Q: One proline stands out in this site, standing on a loop beside helices rich in leucine. Which protein is this, and what meets it?
Target, the vesicle-fusing ATPase from Arabidopsis, possibly one domain of it: MAGARSKADVTSPLRYDERLRILEAATEKMRKEGALDSNLNLGVIASRTVNYDRPELELLVRLAQGNALSTQLLRKRGDPTTEGLKLTIGDFTSAMVDVKPASENESSSSSP
Starting binder, a nanobody: QVQLQESGGGLVQPGGSLRLSCAASGRTSSFSVLGWFRQAPGKGREFVASIRRIGSRTDYTDSVKGRFTISRDNAKNTMYLQMNNLKPEDTATYYCARIDYGVGGSLSDILTHWGQGTQVTVSS

The two are predicted to dock like this:
Amino acid sequence: MAGARSKADVTSPLRYDERLRILEAATEKMRKEGALDSNLNLGVIASRTVNYDRPELELLVRLAQGNALSTQLLRKRGDPTTEGLKLTIGDFTSAMVDVKPASENESSSSSP
Amino acid sequence: QVQLQESGGGLVQPGGSLRLSCAASGRTSSFSVLGWFRQAPGKGREFVASIRRIGSRTDYTDSVKGRFTISRDNAKNTMYLQMNNLKPEDTATYYCARIDYGVGGSLSDILTHWGQGTQVTVSS
Repeated sequence: MAGARSKADVTSPLRYDERLRILEAATEKMRKEGALDSNLNLGVIASRTVNYDRPELELLVRLAQGNALSTQLLRKRGDPTTEGLKLTIGDFTSAMVDVKPASENESSSSSP
Repeated sequence: QVQLQESGGGLVQPGGSLRLSCAASGRTSSFSVLGWFRQAPGKGREFVASIRRIGSRTDYTDSVKGRFTISRDNAKNTMYLQMNNLKPEDTATYYCARIDYGVGGSLSDILTHWGQGTQVTVSS
């Protein structure tokens, strides 16, 4: 058994549609602001995040946002800005390296 | 709401060292990526370095690589910037800021609000 957890940890895993809804809610303002890459399909991210709970999905989004902005800040000399920022599937894939579900004893097909 | 407070600036001679701190308070679980920025007099603000609350990845702008080291102490919710071999061109007000803004946040809330910063002056 993985590490000792309180009795609150016995919740059912989130289904695909629940994970997708969380990802959509977490990125909704970026979508409205035109900051989601046209090739970013959140359904793909949802399919790749089996066994993630809500806090893990929200952390994933925050890290992906940071990856996108850090990449832009490194590329563009001068003024820090969110202008032209696009959140990409690559930003999520990079974030998945650092965010693993609590059940990470499972072999996952994810790779960098 | 997360509040960030910079400290550790000062006056040093070229070649000297300083360590800056960025203390986070409030809802510290609401951020995952922080960065250091700086603004010299009469110039725009520029990115210096960033760190995540988890993992080992750090990013540095080219002009500080090899001289500056970003680090964190998650138990204290504090990020640090160790600055070695300081040069007059490093003279600036240094700021820390979130590089993410959490679930449901707006891009208009990022990089638009800055604290007072901490002054670093490297005398020539």

A: The proline is the target's P80. In the starting design, the nanobody's F37, R45 and L111 pack against it. Nearby helices offer the target's L59, L63, L69, L73 and L74, with charged E33, R62 and D98 among them. Numbers run sequentially along each chain, so they don't follow an antibody scheme. The structures here are modelled and so are the outcomes, so every statement about binding is a forecast, not a measurement.

Q: Round one pairs two CDR2 substitutions: S to T at position 50 and D to E at position 59. What do the old residues touch, and what follows?

A: S50 only grazes the target's S70, while D59 packs against the target's L74. The pair ranks lower in the prediction, so the starting design remains the baseline. T50 grazes L73 as well as S70, and E59 makes only light contact with S70 and L74. Elsewhere, I54 loses the target's L63 and L111 loses L69. The added bulk may fit poorly, but the two substitutions aren't separated.

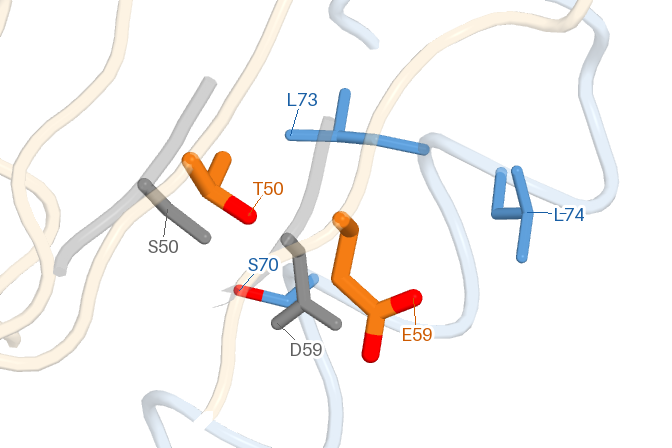
S50T and D59E in close-up, old side chains gray, new ones orange, and the target's S70, L73 and L74 blue. These views use one predicted model apiece and draw its polar contacts as dashes; the text counts only contacts that most of the models share.

Q: The next round also stays in CDR2: I to K at position 54 and D to I at position 59. What is there beforehand?

A: I54 packs on the target's L59, L63 and D98, and D59 again sits on L74. With both changed, predicted affinity decreases sharply, and the baseline stands. K54 merely grazes D98, while I59 keeps L74. S106 also loses its hydrogen bond to the target's E33. A charged lysine probably suits the leucines at this spot poorly, though the pair can't assign the blame.

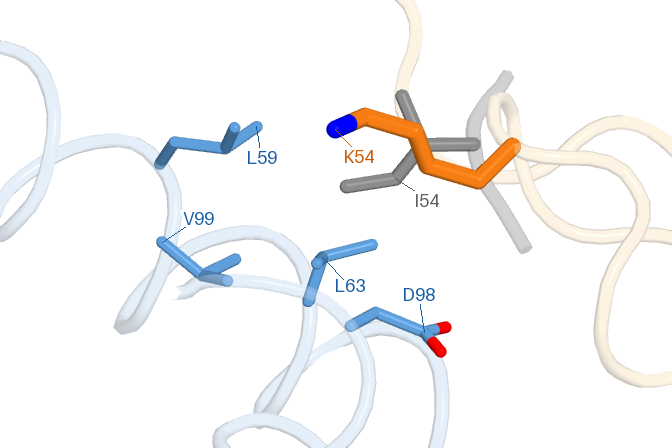
I54K in close-up, with the target's L59, L63, D98 and V99.

Q: Now D to L at position 59 is combined with L to R at position 107, in CDR3. What does L107 do?

A: L107 packs on the target's E33 and T82, and its backbone hydrogen-bonds to E33; D59 rests on L74. The calculation strongly disfavors the double change, so the baseline is kept. Yet R107 holds all of those contacts and adds a salt bridge with E33, and L59 packs on both S70 and L74. L111 does lose L69, but the contacts don't really explain so large a drop.

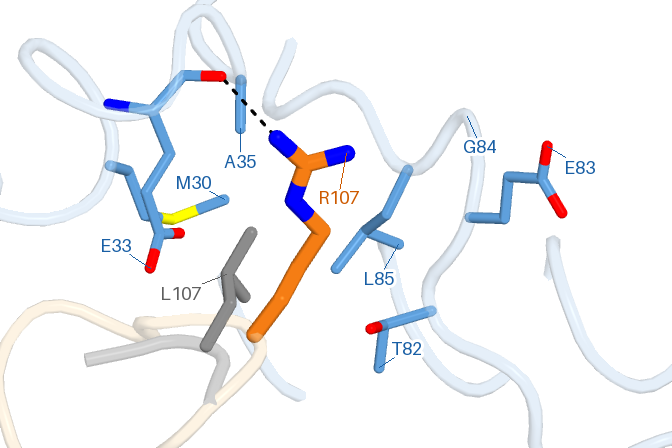
L107R in close-up, with the target's E33, T82 and L85 among the residues drawn.

Q: What of S to Y at position 30, in CDR1, with D to E at position 100, in CDR3?

A: S30 lightly touches the target's R62, and D100 packs on that same arginine. The prediction puts this version about level with the baseline, which doesn't change. Y30 finds no steady contact, and E100 only brushes L69. Hydrogen bonds from S32 to R62 and from S106 to E33 disappear, while I99 gains L73 and W114 gains P80. Those losses and gains may roughly cancel.

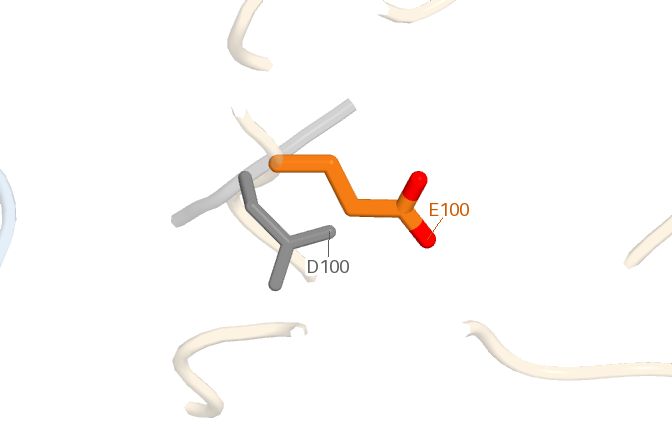
D100E in close-up, with the old binder laid onto the new pose; no target residue is near enough to be drawn.

Q: Position 50 returns alone, S to Q. The serine still only grazes the target's S70, so what does glutamine do?

A: It is expected to be a much weaker binder, and the baseline holds. This happens even though Q50 forms a hydrogen bond to S70. Around it, S32 loses its bond to the target's R62, V33 loses G66 and I54 loses L63. The larger side chain may be costing more among its neighbours than its one new bond returns.

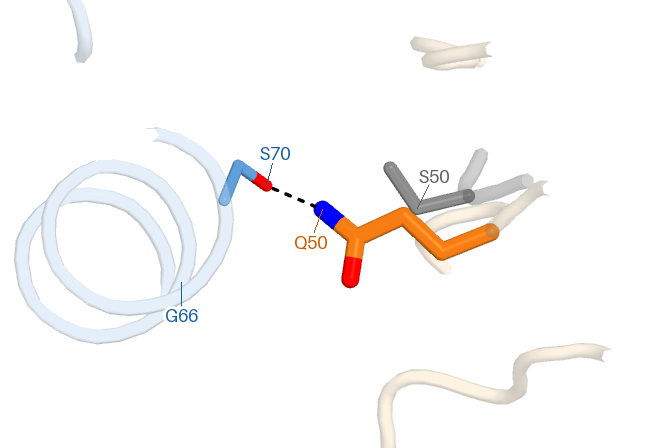
S50Q in close-up, with the target's G66 and S70.

Q: Two mild substitutions follow: S to N at position 32, in CDR1, and S to T at position 108, in CDR3. Which contacts are at stake?

A: S32 hydrogen-bonds to the target's R62 and packs on L63; S108 lightly touches E33. The outcome is essentially a tie, and the baseline stays put. N32 keeps L63 but drops the bond to R62, and T108 has no steady contact. V33 and I54 each lose a contact too. Why these losses cost so little isn't clear from the contacts.

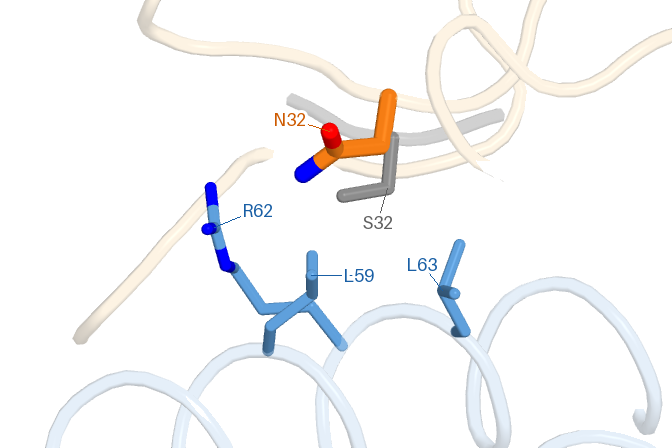
S32N in close-up, with the target's L59, R62 and L63.

Q: I to Y at position 99, in CDR3, is tried alone. Where does the isoleucine sit?

A: I99 packs on the target's L69. The tyrosine version comes out ahead in the prediction and becomes the new baseline. Y99 packs on L73 and P80, and the whole pose shifts. F31 now reaches L59 and R62, and V33 reaches L69, although S32 loses its bond to R62. The gain may come from the broad aromatic ring or from the shift it accompanies; the contacts can't say which.

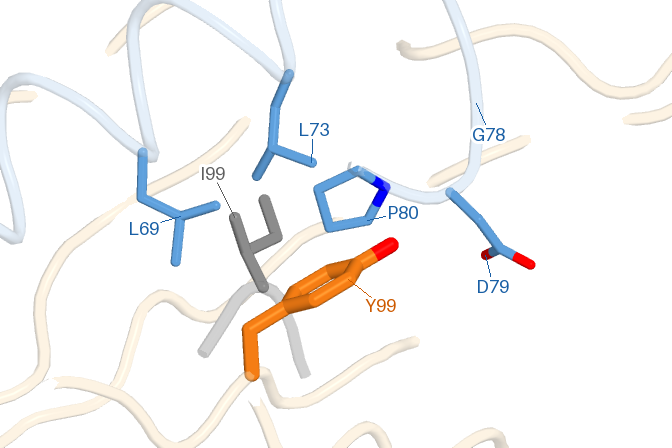
I99Y in close-up, with the old binder laid onto the new pose and the target's L69, L73 and P80 among the residues drawn.

Q: On that Y99 baseline, position 50 changes from S to N. The serine still just grazes S70. Does asparagine do more?

A: Hardly: N50 lightly touches the target's S70 and L73. Predicted affinity decreases by a wide margin, leaving the baseline as it is. Y101 also loses its packing on L69. As with glutamine, extra size at this position is a plausible cost.

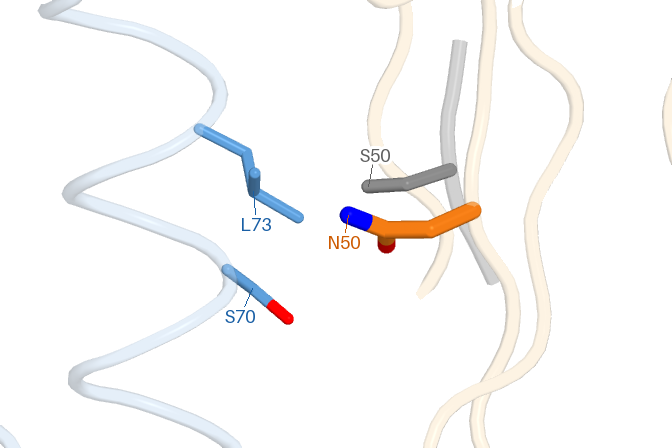
S50N in close-up, with the target's S70 and L73.

Q: Next come S to F at position 29, in CDR1, and R to L at position 52, in CDR2. What do they replace?

A: S29 has no steady contact. R52 packs on the target's G66 and N67 and hydrogen-bonds to N67. The double change ranks higher and is the new baseline. L52 keeps only G66, and F29 still touches nothing steadily. S106 gains a backbone hydrogen bond to Q65, while S108 loses its bond to E33. Swapping a charged side chain for a greasy one may suit this patch, but F29 could matter too.

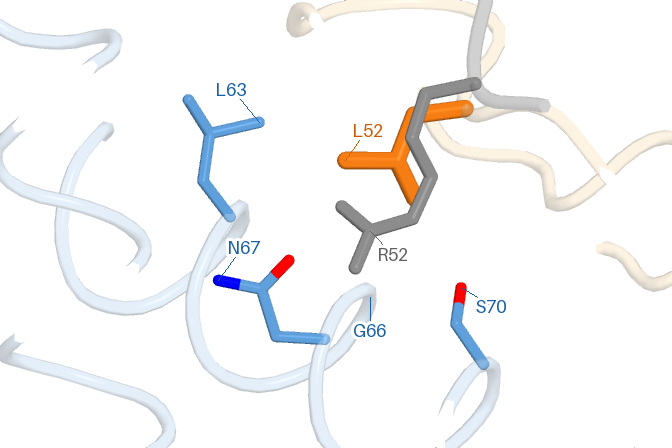
R52L in close-up, with the target's L63, G66, N67 and S70.

Q: This round takes F to M at position 31 and Y to I at position 99. What do the two aromatics hold?

A: F31 packs on the target's L59 and R62; Y99 packs on L69, L73 and P80. The calculation disfavors the pair heavily, and the baseline is unchanged. M31 keeps R62 and gains a backbone hydrogen bond to it, but loses L59. I99 only skims L69, S70 and L73, and the pose shifts. Losing two aromatic surfaces together may be the trouble, with neither change isolated.

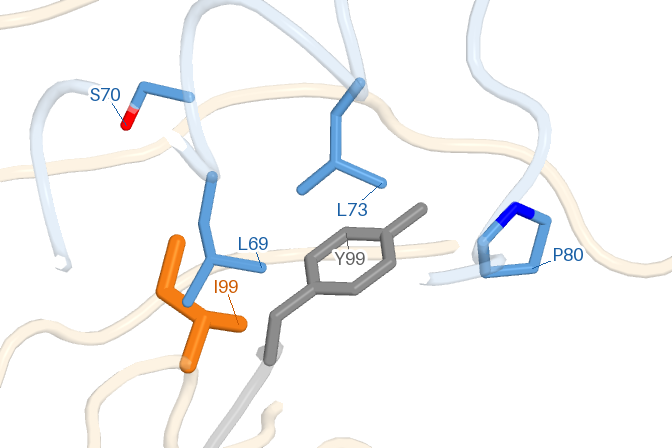
Y99I in close-up, with the target's L69, S70, L73 and P80.

Q: Then L to Y at position 52 is joined by Y to F at position 101, in CDR3. What is the starting point?

A: L52 packs on the target's G66. Y101 packs on Q65, G66 and L69, and its side chain hydrogen-bonds to the backbone of R62. Together the substitutions fall far behind in the prediction, so the baseline remains. Y52 gains plenty, including hydrogen bonds to N67. F101 keeps its packing but, without a hydroxyl, can't keep the bond to R62. That loss may count, though the two changes are entangled.

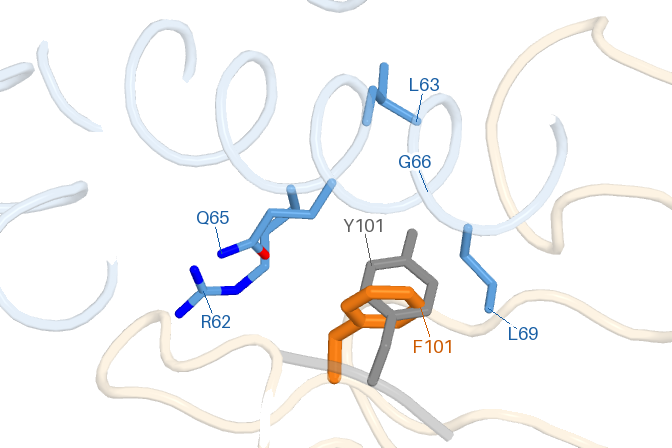
Y101F in close-up, with the target's R62, Q65, G66 and L69 among the residues drawn.

Q: G to L at position 102 is a single change in CDR3. Does a glycine do anything here?

A: Yes, its backbone hydrogen-bonds to the target's R62. The leucine version is expected to be a weaker binder, and the baseline stands. L102 has no steady contact, and the backbone bond from S106 to Q65 goes as well. A bulky side chain may disturb this stretch of the loop.

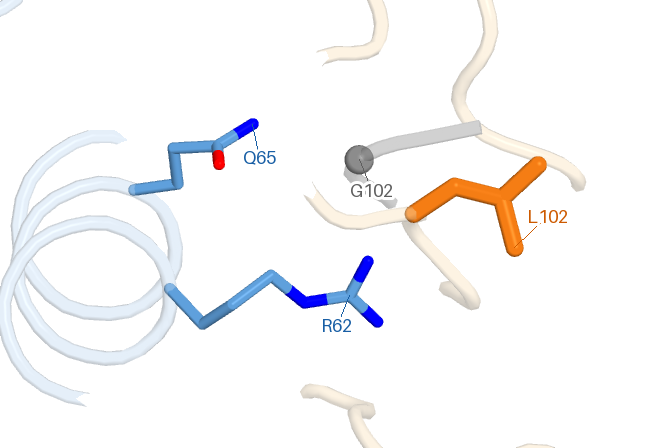
G102L in close-up, with the target's R62 and Q65.

Q: What happens with R to S at position 57, in CDR2, and I to L at position 110, in CDR3?

A: R57 packs on the target's N67, S70 and T71, and hydrogen-bonds to T71 and to the backbone of N67. I110 packs on L69. Predicted affinity decreases greatly, and the baseline is retained. S57 keeps just a hydrogen bond to N67, while L110 stays on L69. Serine is probably too short to replace arginine's reach, though L107 also loses A35 and K86.

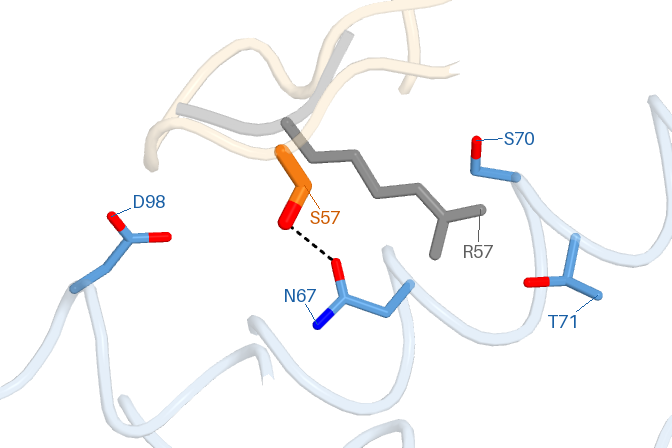
R57S in close-up, with the target's N67, S70, T71 and D98.

Q: Position 57 now goes from R to K, alongside G to E at position 102. Does keeping the positive charge help?

A: The old contacts are as before: R57 on N67, S70 and T71, and the backbone of G102 bonded to R62. This pair also ranks much lower, with no change of baseline. K57 packs on N67 and S70 but makes no hydrogen bond, and E102 only grazes R62 despite the opposite charges. Charge alone seems not to replace what arginine does, but G102E may share the cost.

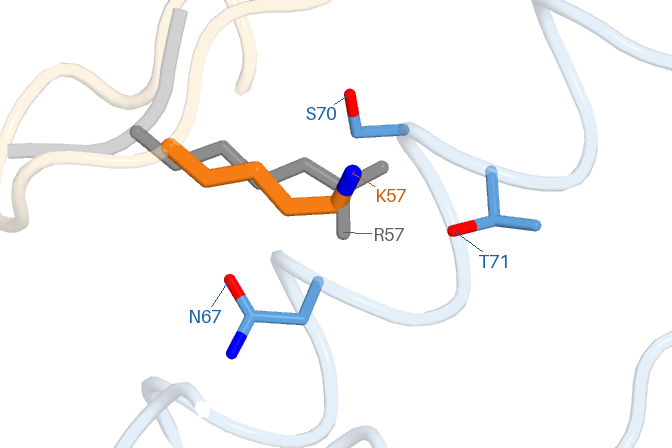
R57K in close-up, with the target's N67, S70 and T71.

Q: V to I at position 33, in CDR1, comes with Y to I at position 99. What do they start from?

A: V33 packs on the target's L69 and L73, and Y99 on L69, L73 and P80. The prediction places the pair far behind, so the baseline persists. I33 only brushes G66 and S70, I99 keeps L73 alone, and the pose shifts. F31 loses both L59 and R62. The slightly larger isoleucine at 33 may not fit, but the joint change leaves that open.

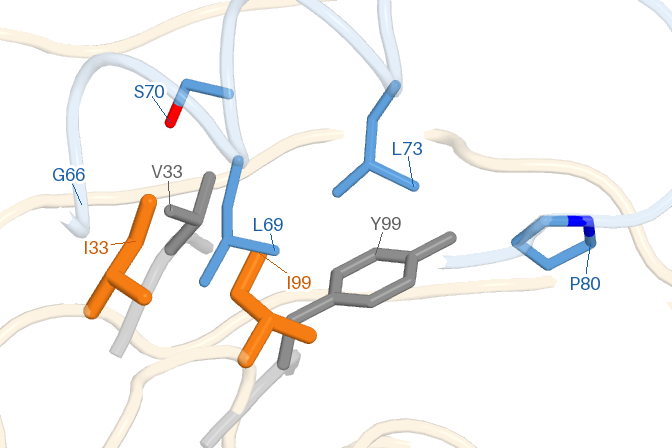
V33I and Y99I in close-up, with the target's G66, L69, S70, L73 and P80.

Q: Y to I at position 99 appears again, this time with D to I at position 109, also in CDR3. What does D109 touch?

A: Nothing steadily, while Y99 still packs on L69, L73 and P80. This combination is favored by the calculation and becomes the baseline. I99 keeps L73 and P80, and I109 has no steady contact. R45 gains a salt bridge with the target's D79, and S108 bonds to E33. Those polar gains may help, but which substitution brings them is unknown.

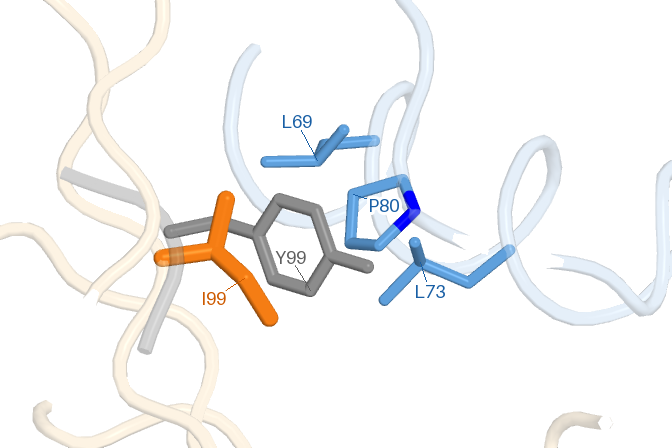
Y99I in close-up, with the target's L69, L73 and P80.

Q: And S to Y at position 50 with G to S at position 55, both in CDR2?

A: S50 grazes the target's S70 and L73, and G55 grazes D98. The pair comes out behind in the prediction, and the baseline holds. Y50 packs on S70 and L74, and S55 packs on D98, so local contact grows. But V33 loses L73, and F47 loses its packing and backbone hydrogen bond with R77. Bulk at position 50 may again disturb its surroundings.

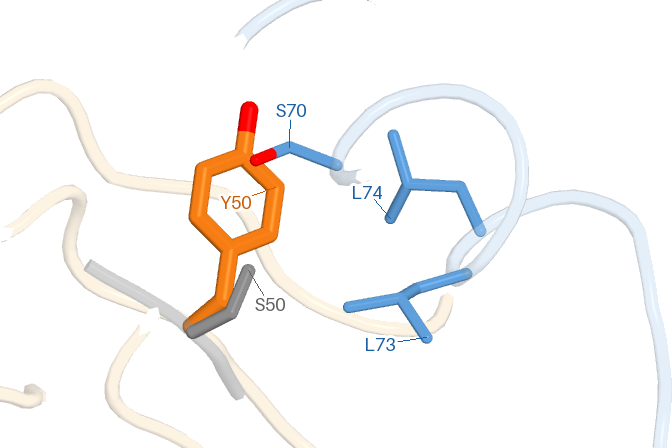
S50Y in close-up, with the target's S70, L73 and L74.

Q: With every round told, which design stands best?

A: It is the baseline from the Y99I and D109I round. It differs from the start by S29F, R52L and D109I, with position 99 back to isoleucine, and it is predicted to bind far better than the start.
Best design: QVQLQESGGGLVQPGGSLRLSCAASGRTFSFSVLGWFRQAPGKGREFVASILRIGSRTDYTDSVKGRFTISRDNAKNTMYLQMNNLKPEDTATYYCARIDYGVGGSLSIILTHWGQGTQVTVSS

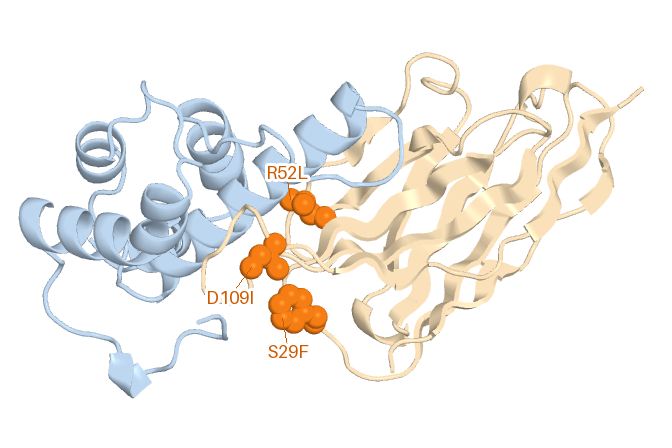
The whole final complex, target pale blue and binder pale orange, with the side chains that differ from the start as orange spheres.

Q: So what does this target want from a binder?

A: The predictions favor greasy side chains over its leucines and P80: F31, V33, I54 and F47 in the nanobody, with I99 or Y99. Position 99 depends on its partners, since isoleucine does badly beside M31 or I33 but well beside I109. At position 52, leucine over G66 looks better than arginine or tyrosine, though always in paired tests.

Polar contacts belong at the edges. R57 reaches N67 and T71, and neither serine nor lysine stands in for it, though each is tried with a second change. Y101 bonds to the backbone of R62, S106 and S108 meet E33, and R45 pairs with D79.

Position 50 is best left a small serine: threonine, glutamine, asparagine and tyrosine all rank lower, two of them tested alone. G102 is best left as glycine. Lysine at 54 and arginine at 107 are best avoided, with the caution that each is tested only in a pair. And an added contact is no guarantee: Q50, R107 and Y52 all gain bonds in designs that are predicted to bind far less well.